A lone tryptophan marks the site explored here on a DUF222 domain-containing protein from Mycobacteriaceae. It sits in a largely helical region, just beyond a short, glycine-rich loop. The binder is an antibody Fv with a heavy chain (HC) and a light chain (LC), each numbered sequentially.

The target: MSSNDALTTLLDRLDAADRSLAALPLSDMTPRELEEVLRRLDRSIALADELQQRLLGRLITIGNPMRMGGATWAEVLSRHLRISPAEAQRRVARAAHAA

The starting Fv: VH: DVQLQESGPSLVKPSQTLSLTCSVTGDSISEDGWSWIRKFPGNRLEYMGYVSYYGNTYYNPSLKSRISITRDTSKNQYYLDLNSVTTEDTATYYCANLALAYWGQGTLVTVSA VL: DIVLTQSPATLSVTPGNSVSLSCRASQSIYFFLHWYQQKSHESPRLLIKAAKILESGIPSRFSGSGSGTDFTLSINSVETEDFGMYFCQQSFNLPLTFGGGTKLEIK

This is the structural model for those sequences.
Amino acid sequence: MSSNDALTTLLDRLDAADRSLAALPLSDMTPRELEEVLRRLDRSIALADELQQRLLGRLITIGNPMRMGGATWAEVLSRHLRISPAEAQRRVARAAHAA
Amino acid sequence: DVQLQESGPSLVKPSQTLSLTCSVTGDSISEDGWSWIRKFPGNRLEYMGYVSYYGNTYYNPSLKSRISITRDTSKNQYYLDLNSVTTEDTATYYCANLALAYWGQGTLVTVSA
Amino acid sequence: DIVLTQSPATLSVTPGNSVSLSCRASQSIYFFLHWYQQKSHESPRLLIKAAKILESGIPSRFSGSGSGTDFTLSINSVETEDFGMYFCQQSFNLPLTFGGGTKLEIK
Repeated sequence: MSSNDALTTLLDRLDAADRSLAALPLSDMTPRELEEVLRRLDRSIALADELQQRLLGRLITIGNPMRMGGATWAEVLSRHLRISPAEAQRRVARAAHAA
Repeated sequence: DVQLQESGPSLVKPSQTLSLTCSVTGDSISEDGWSWIRKFPGNRLEYMGYVSYYGNTYYNPSLKSRISITRDTSKNQYYLDLNSVTTEDTATYYCANLALAYWGQGTLVTVSA
Repeated sequence: DIVLTQSPATLSVTPGNSVSLSCRASQSIYFFLHWYQQKSHESPRLLIKAAKILESGIPSRFSGSGSGTDFTLSINSVETEDFGMYFCQQSFNLPLTFGGGTKLEIK
């Protein structure tokens, strides 16, 4: 399996897991079960944020925002991730500082 | 080799629309984004805006919505329209790619009565 | 808008000597700073991208340094073809902005 196929498979699994979590029958779950999901989700969000920052750092180091249709990385992020220009700029600044 | 060439009038009267054409050779304009920049007397450069390869535009707010950038991929050209010009719009106008790595030769446009 | 301040406005140099040109940003632009040369009656020519990366075809006597707010373009052993205007330009935030330029002229 090529590395591109493995990445696609991983991302497809992530999408499937996200859909399953979004469909959880919250009204049928015990308080203990709800607390466990909250805790696991909080950790997952923290790990995803750290990964996003590392991905962006790599992208701004080797990539070219013009290939994604913007003059700046902040524009590209704002458009593609559907986040505010101010938030996009904060992410670019944080990634460029760490780079 | 990518080459860019500006064309259009060298003299425009106040209140009229300044219209310029950039002709691109050596590459398809659908493969890059394209910018307009101007240089005022006294060597001040101002970034005016761009059209991206998929057609999104950006315009510098300093131009107060007077600007329009469009393209015609069949002619391999893109265009600047600047409405309601004044003498303060007198400048040398450059076309360039989005990365500002390839520039045209520039065309002087004078706005006077 | 991010203001780029270049100094000195004019720099006189004898060919063979080395020079440094300064560009200072009004806020951190990290490494999103680029340097251009413009000779009389010519269009701008990209020299250095991302503060330090020499553009293909540019002589190795040109180099860039700095990050954040303070940036320097250096020319080792200036040649007669190097005289002209030098501009810095930032790509951290829109609108893209340019410095006011430094004129490099023969002493």

Every structure and outcome here is predicted by a model, and none comes from a binding experiment. Each step modifies the best design so far, called the parent. At the outset, the model cannot place the Fv on the target with confidence.

## Step 1: HC Y50T and L98F

With HC Y50T in CDR-H2 and L98F in CDR-H3, the design ranks worse. One aromatic ring is removed and another added, but neither parent nor variant has a reliable pose, so contacts cannot explain the result.

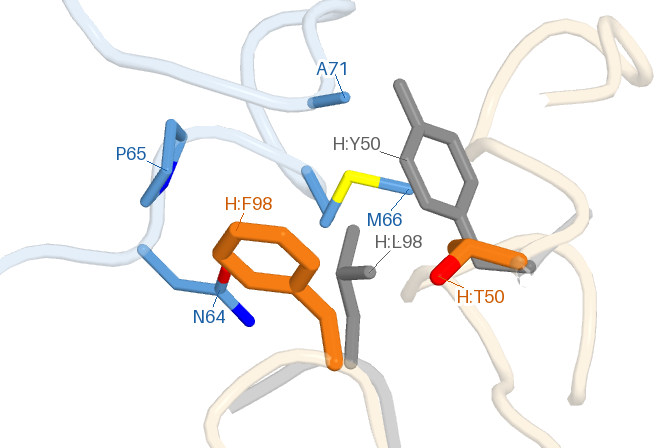
HC L98F and Y50T near target N64, P65, M66 and A71, with the old binder laid onto the new pose; old side chains are gray, new ones orange and target residues blue. Here and below, any dashes link polar atoms that lie close in one sampled model; some don't hold up in repeat predictions, and the text doesn't count them.

## Step 2: HC A99I and LC L96W

Pairing HC A99I in CDR-H3 with LC L96W in CDR-L3 scores below the parent. Both add hydrophobic bulk, yet the placement stays uncertain, and their effects cannot be separated.

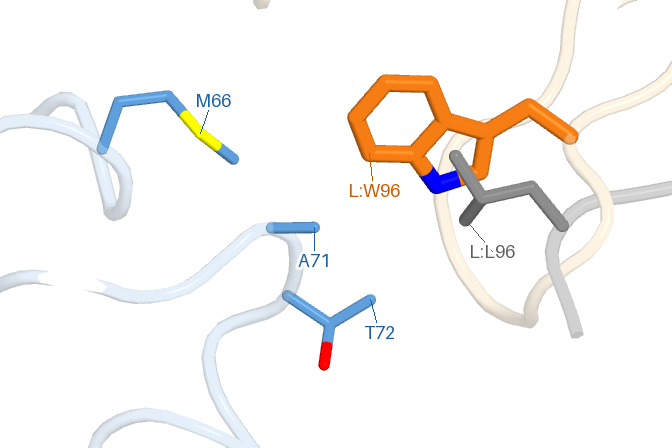
LC L96W with target M66, A71 and T72.

## Step 3: HC L98V

HC L98V ranks lower. Valine is shorter than leucine and branches closer to the backbone, but there are still no trustworthy contacts to interpret. The starting design remains the parent.

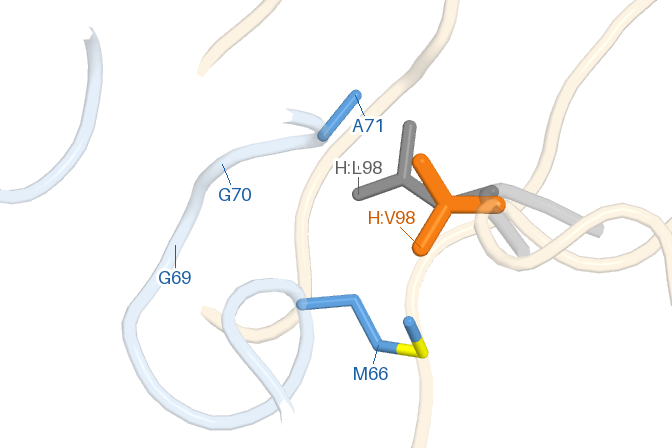
HC L98V with target M66, G69, G70 and A71.

## Step 4: LC F31W

LC F31W, in CDR-L1, is predicted to be advantageous and is carried forward. A credible pose now emerges, with the tryptophan against target I60, A96 and A99. Alanines leave room for a broad ring, and the indole plausibly covers this nonpolar patch better than phenylalanine can.

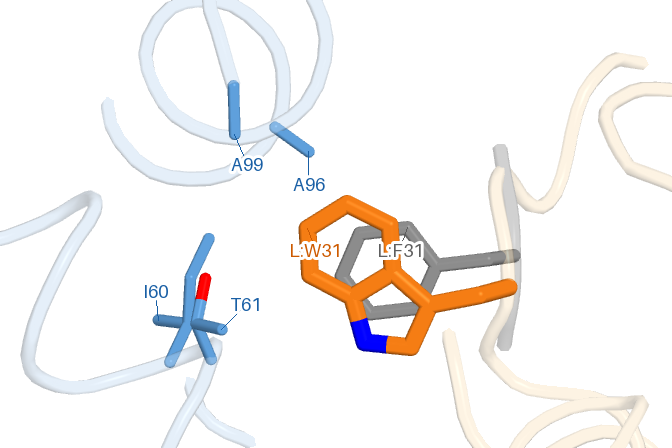
LC F31W with target I60, T61, A96 and A99.

## Step 5: LC N93S

The design with LC N93S in CDR-L3 ranks higher and becomes the parent. The asparagine donates or accepts a hydrogen bond with target Q89, whereas the serine only grazes target T72 and Q89. These contacts do not explain the gain, though they suggest that this bond is dispensable.

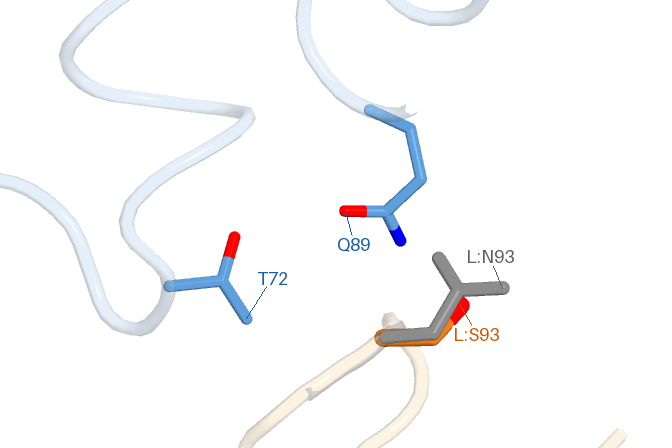
LC N93S with target T72 and Q89.

## Step 6: LC Y30I

LC Y30I is predicted to be severely damaging. The CDR-L1 tyrosine lies along target A93, A96 and H97, which share one face of a helix. With isoleucine, the model loses confidence in the whole pose. A compact, branched side chain probably cannot span that face, however hydrophobic it is.

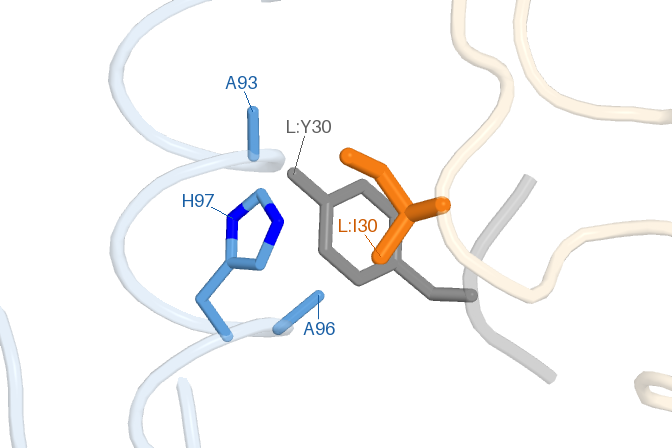
LC Y30I with target A93, A96 and H97.

## Step 7: HC Y50R and Y53F

Together, HC Y50R and Y53F in CDR-H2 rank far worse. In the parent, HC Y50 rests against target A71 and E75 and hydrogen-bonds to E75. HC Y53 meets target R67 and G69, bonding to the R67 backbone.

The variant has no dependable pose. Arginine might seem a natural partner for E75, but target R79 is nearby and could repel it, while phenylalanine lacks the tyrosine hydroxyl. Either substitution could be responsible.

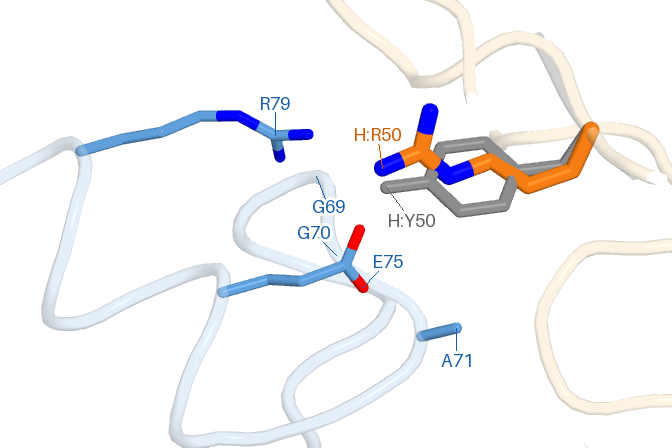
HC Y50R with target G69, G70, A71, E75 and R79, the variant laid onto the parent's pose.

## Step 8: LC F32M

The modelled interface deteriorates with LC F32M in CDR-L1. Phenylalanine nestles against target I60 and W73, the lone tryptophan, while methionine only brushes target W73 and A96. A rigid ring seems to fit here better than a flexible chain.

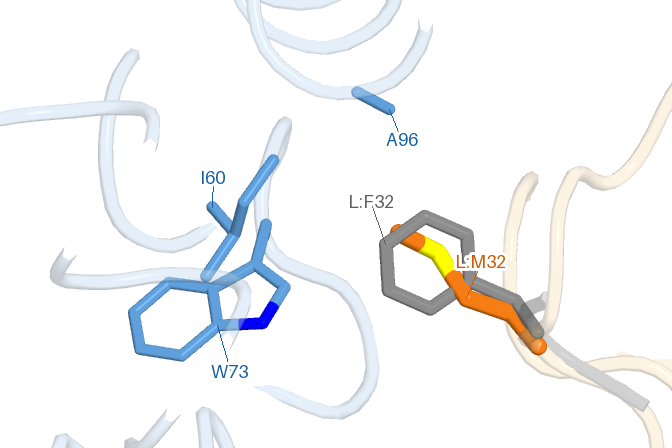
LC F32M with target I60, W73 and A96.

## Step 9: LC Y30I and F32Y

Combining LC Y30I with F32Y scores far below the parent. The pose becomes uncertain, so neither position's contacts can be followed. Since Y30I does this alone, we learn little about F32Y, except that it offers no rescue.

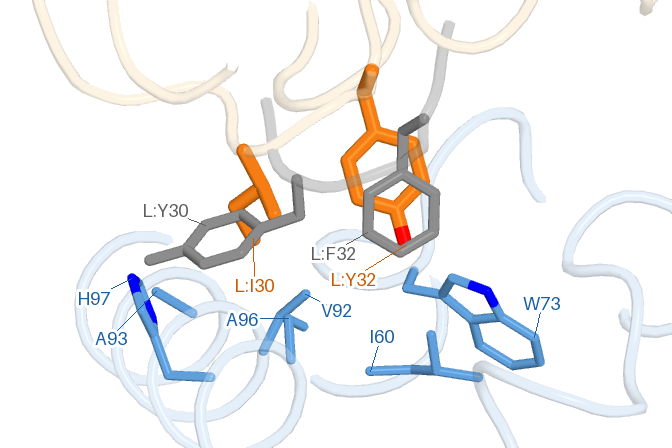
LC Y30I and F32Y with target I60, W73, V92, A93, A96 and H97.

## Step 10: HC Y53L and LC Y30R

HC Y53L with LC Y30R ranks worse. The arginine keeps the tyrosine's contacts with target A93, A96 and H97 and adds a hydrogen bond to the A93 backbone, although LC W31 loses touch with target A99.

The leucine still meets target R67 but gives up G69 and the backbone bond. HC Y54 takes over that bond and reaches target M68, and the backbone of HC E31 also bonds to R67. New hydrogen bonds evidently do not guarantee a better prediction, and the cost cannot be assigned to either substitution.

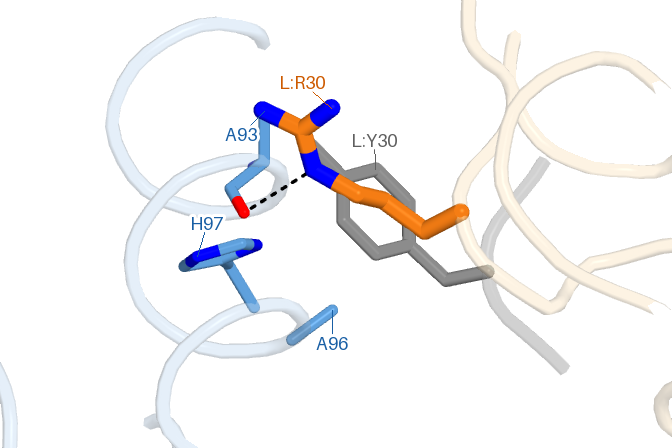
LC Y30R with target A93, A96 and H97.

## Step 11: HC Y58F and LC Y30M

The pair HC Y58F and LC Y30M ranks much lower, and the model can no longer settle on a pose. In the parent, HC Y58 in CDR-H2 only skims target E75, while LC Y30 has substantial helix contacts. That makes Y30M the likelier cause, though it is not tested alone.

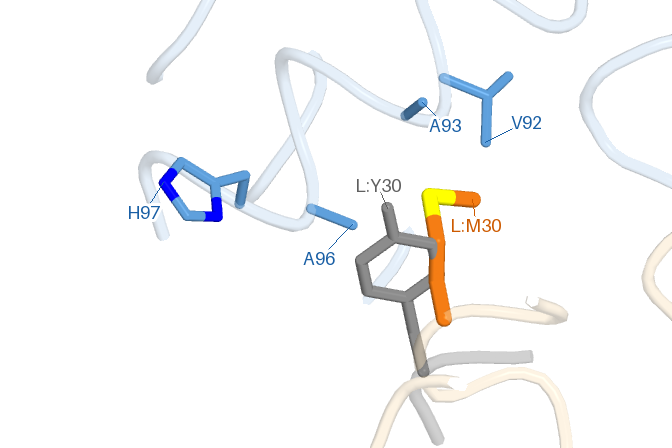
LC Y30M with target V92, A93, A96 and H97.

## Step 12: LC S93Q

LC S93Q is predicted to be tolerated, ranking about level with the parent. Glutamine is longer than serine but makes the same glancing contact with target T72 and Q89. The extra reach appears to add nothing, and serine stays.

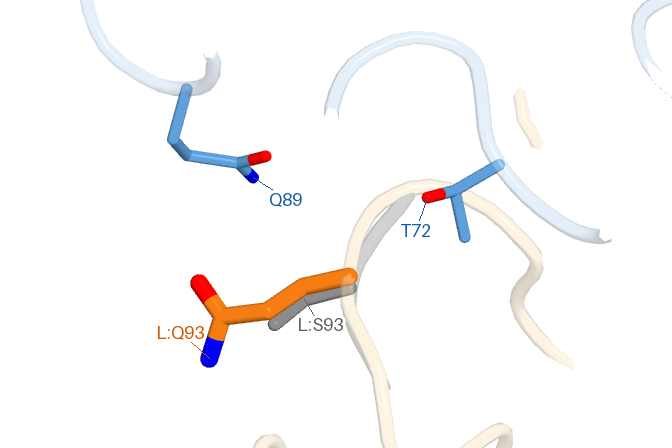
LC S93Q with target T72 and Q89.

## Step 13: HC S52T

HC S52T, in CDR-H2, scores below the parent. Serine sits snugly against target G69, and threonine only just reaches it. Elsewhere, LC L96 loses contact with target A71, while LC S93 gains a hydrogen bond to target Q89. Glycine allows a very close approach, so even one added methyl group may nudge the Fv out of position.

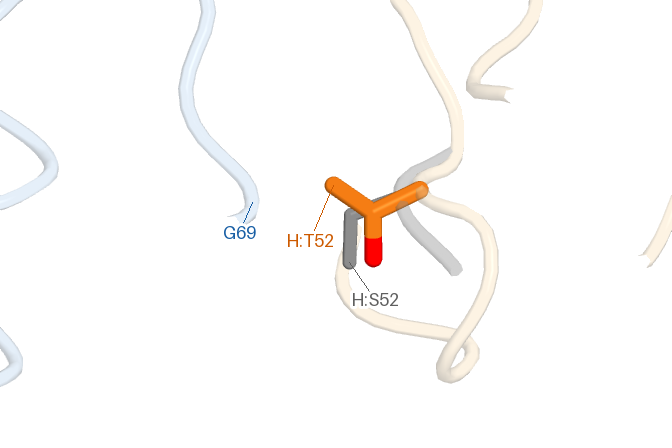
HC S52T with target G69.

## Step 14: LC Y30F and F32Y

With LC Y30F and F32Y, the design ranks worse. Phenylalanine at 30 preserves the contacts with target A93, A96 and H97, while tyrosine at 32 keeps target W73 but loses I60. Either hydroxyl change could carry the cost.

This variant differs from step 9 only at LC 30, and it holds its pose. That comparison supports a ring over isoleucine there.

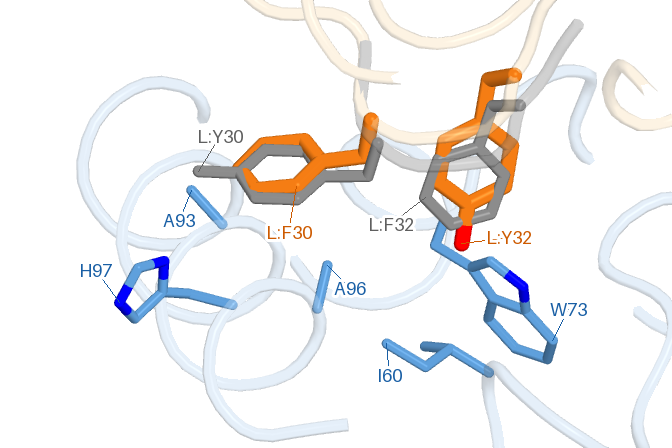
LC Y30F and F32Y with target I60, W73, A93, A96 and H97.

## Step 15: HC Y53Q and A99G

The modelled interface improves with HC Y53Q and A99G, and both are carried forward. Glutamine trades the tyrosine's contacts with target R67 and G69 for a hydrogen bond to the target M66 backbone. Glycine at 99 retains only a trace of alanine's contact with M66.

Meanwhile, HC Y54 bonds to the R67 backbone and leans on target M68, and HC N56 meets target R79. The smaller residues may let CDR-H2 settle more fully against the target, but neither can be credited alone.

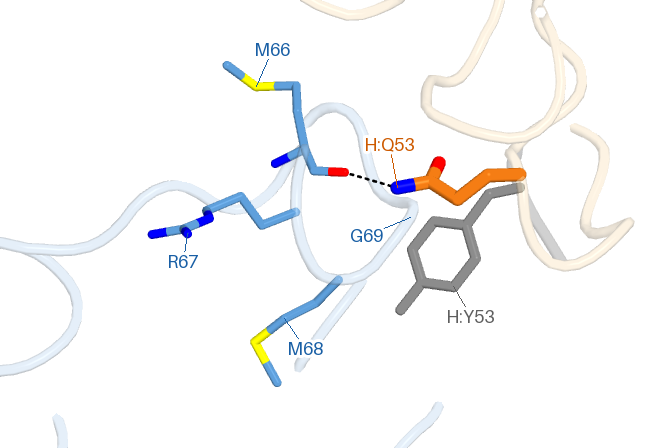
HC Y53Q with target M66, R67, M68 and G69.

## Step 16: HC S52G and Q53S

HC S52G plus Q53S ranks lower than the new parent. Glycine has no lasting contact where serine met target G69. Serine at 53 only grazes G69, and the bond to the target M66 backbone is gone.

HC Y54 also loses its links to target R67 and M68, and HC Y50 its hydrogen bond to target R79. A new bond from HC N56 to the G69 backbone does not compensate. Shortening both residues seems to loosen the loop's fit.

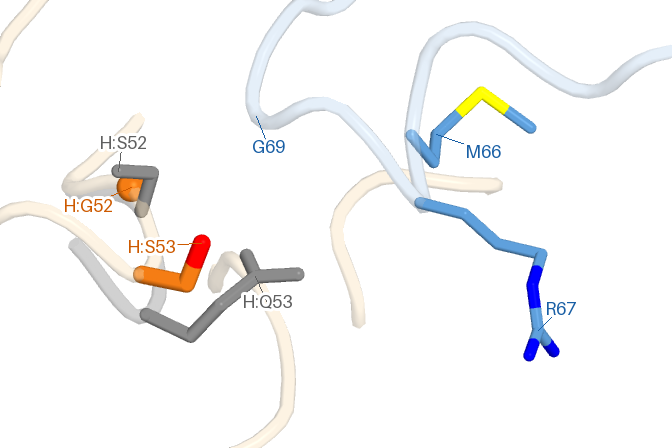
HC Q53S and S52G with target M66, R67 and G69.

## Step 17: HC Y54F and LC F92Y

HC Y54F with LC F92Y leaves the ranking essentially unchanged, so the parent stays. Phenylalanine at HC 54 keeps target M68 and G69 but loses the bond to the R67 backbone. In CDR-L3, LC F92 touches target Q89 and A93 and bonds to Q89 through its own backbone. Tyrosine still contacts and bonds to Q89 but loses A93. The effects may both be small, or they may cancel.

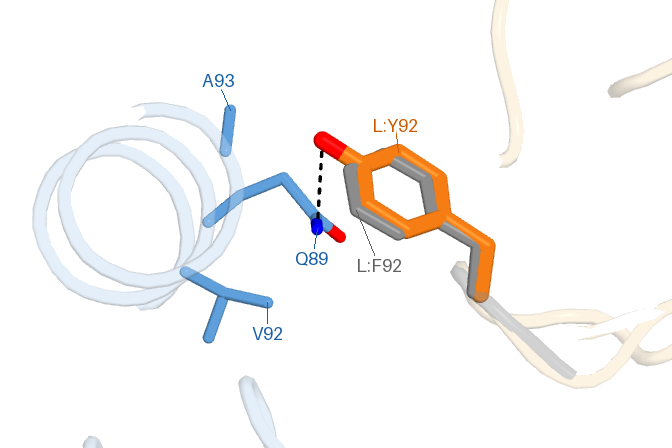
LC F92Y with target Q89, V92 and A93.

## The design and the site

The best design comes from step 15 and carries LC F31W, LC N93S, HC Y53Q and HC A99G. It ranks far above the start, with a moderately confident predicted interface.

Its sequence: VH: DVQLQESGPSLVKPSQTLSLTCSVTGDSISEDGWSWIRKFPGNRLEYMGYVSQYGNTYYNPSLKSRISITRDTSKNQYYLDLNSVTTEDTATYYCANLGLAYWGQGTLVTVSA VL: DIVLTQSPATLSVTPGNSVSLSCRASQSIYWFLHWYQQKSHESPRLLIKAAKILESGIPSRFSGSGSGTDFTLSINSVETEDFGMYFCQQSFSLPLTFGGGTKLEIK

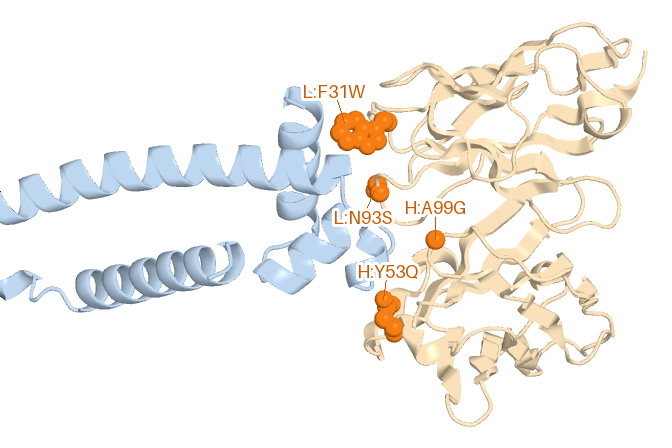
The whole final complex, with the target pale blue, the binder pale orange and side chains that differ from the start as orange spheres.

On the target's helices, the predictions favor aromatic rings from CDR-L1: LC Y30 along A93, A96 and H97, LC W31 over I60, A96 and A99, and LC F32 against W73. In CDR-L3, LC F92 meets target Q89 and A93, and LC L94 and L96 cover target A71, T72 and E75. LC 93 accepts serine or glutamine and needs no hydrogen bond.

Around the target's glycine-rich loop, the predictions favor a close fit and bonds to the backbone. HC S52 sits against target G69, HC Q53 and Y54 bond to the backbone at target M66 and R67, and HC L98 covers target M66 and G69 to A71. HC Y50 bonds to target E75 and R79, with HC N56 alongside R79. The support for HC Q53 and G99 comes only as a pair.

The clearest things to avoid are isoleucine at LC 30, methionine at LC 32 and threonine at HC 52. Designs that replace HC Y50 or shorten both HC 52 and 53 also rank lower, though only combined substitutions test these. Above all, the predictions favor keeping broad rings on the helices and a snug, polar CDR-H2 against the loop.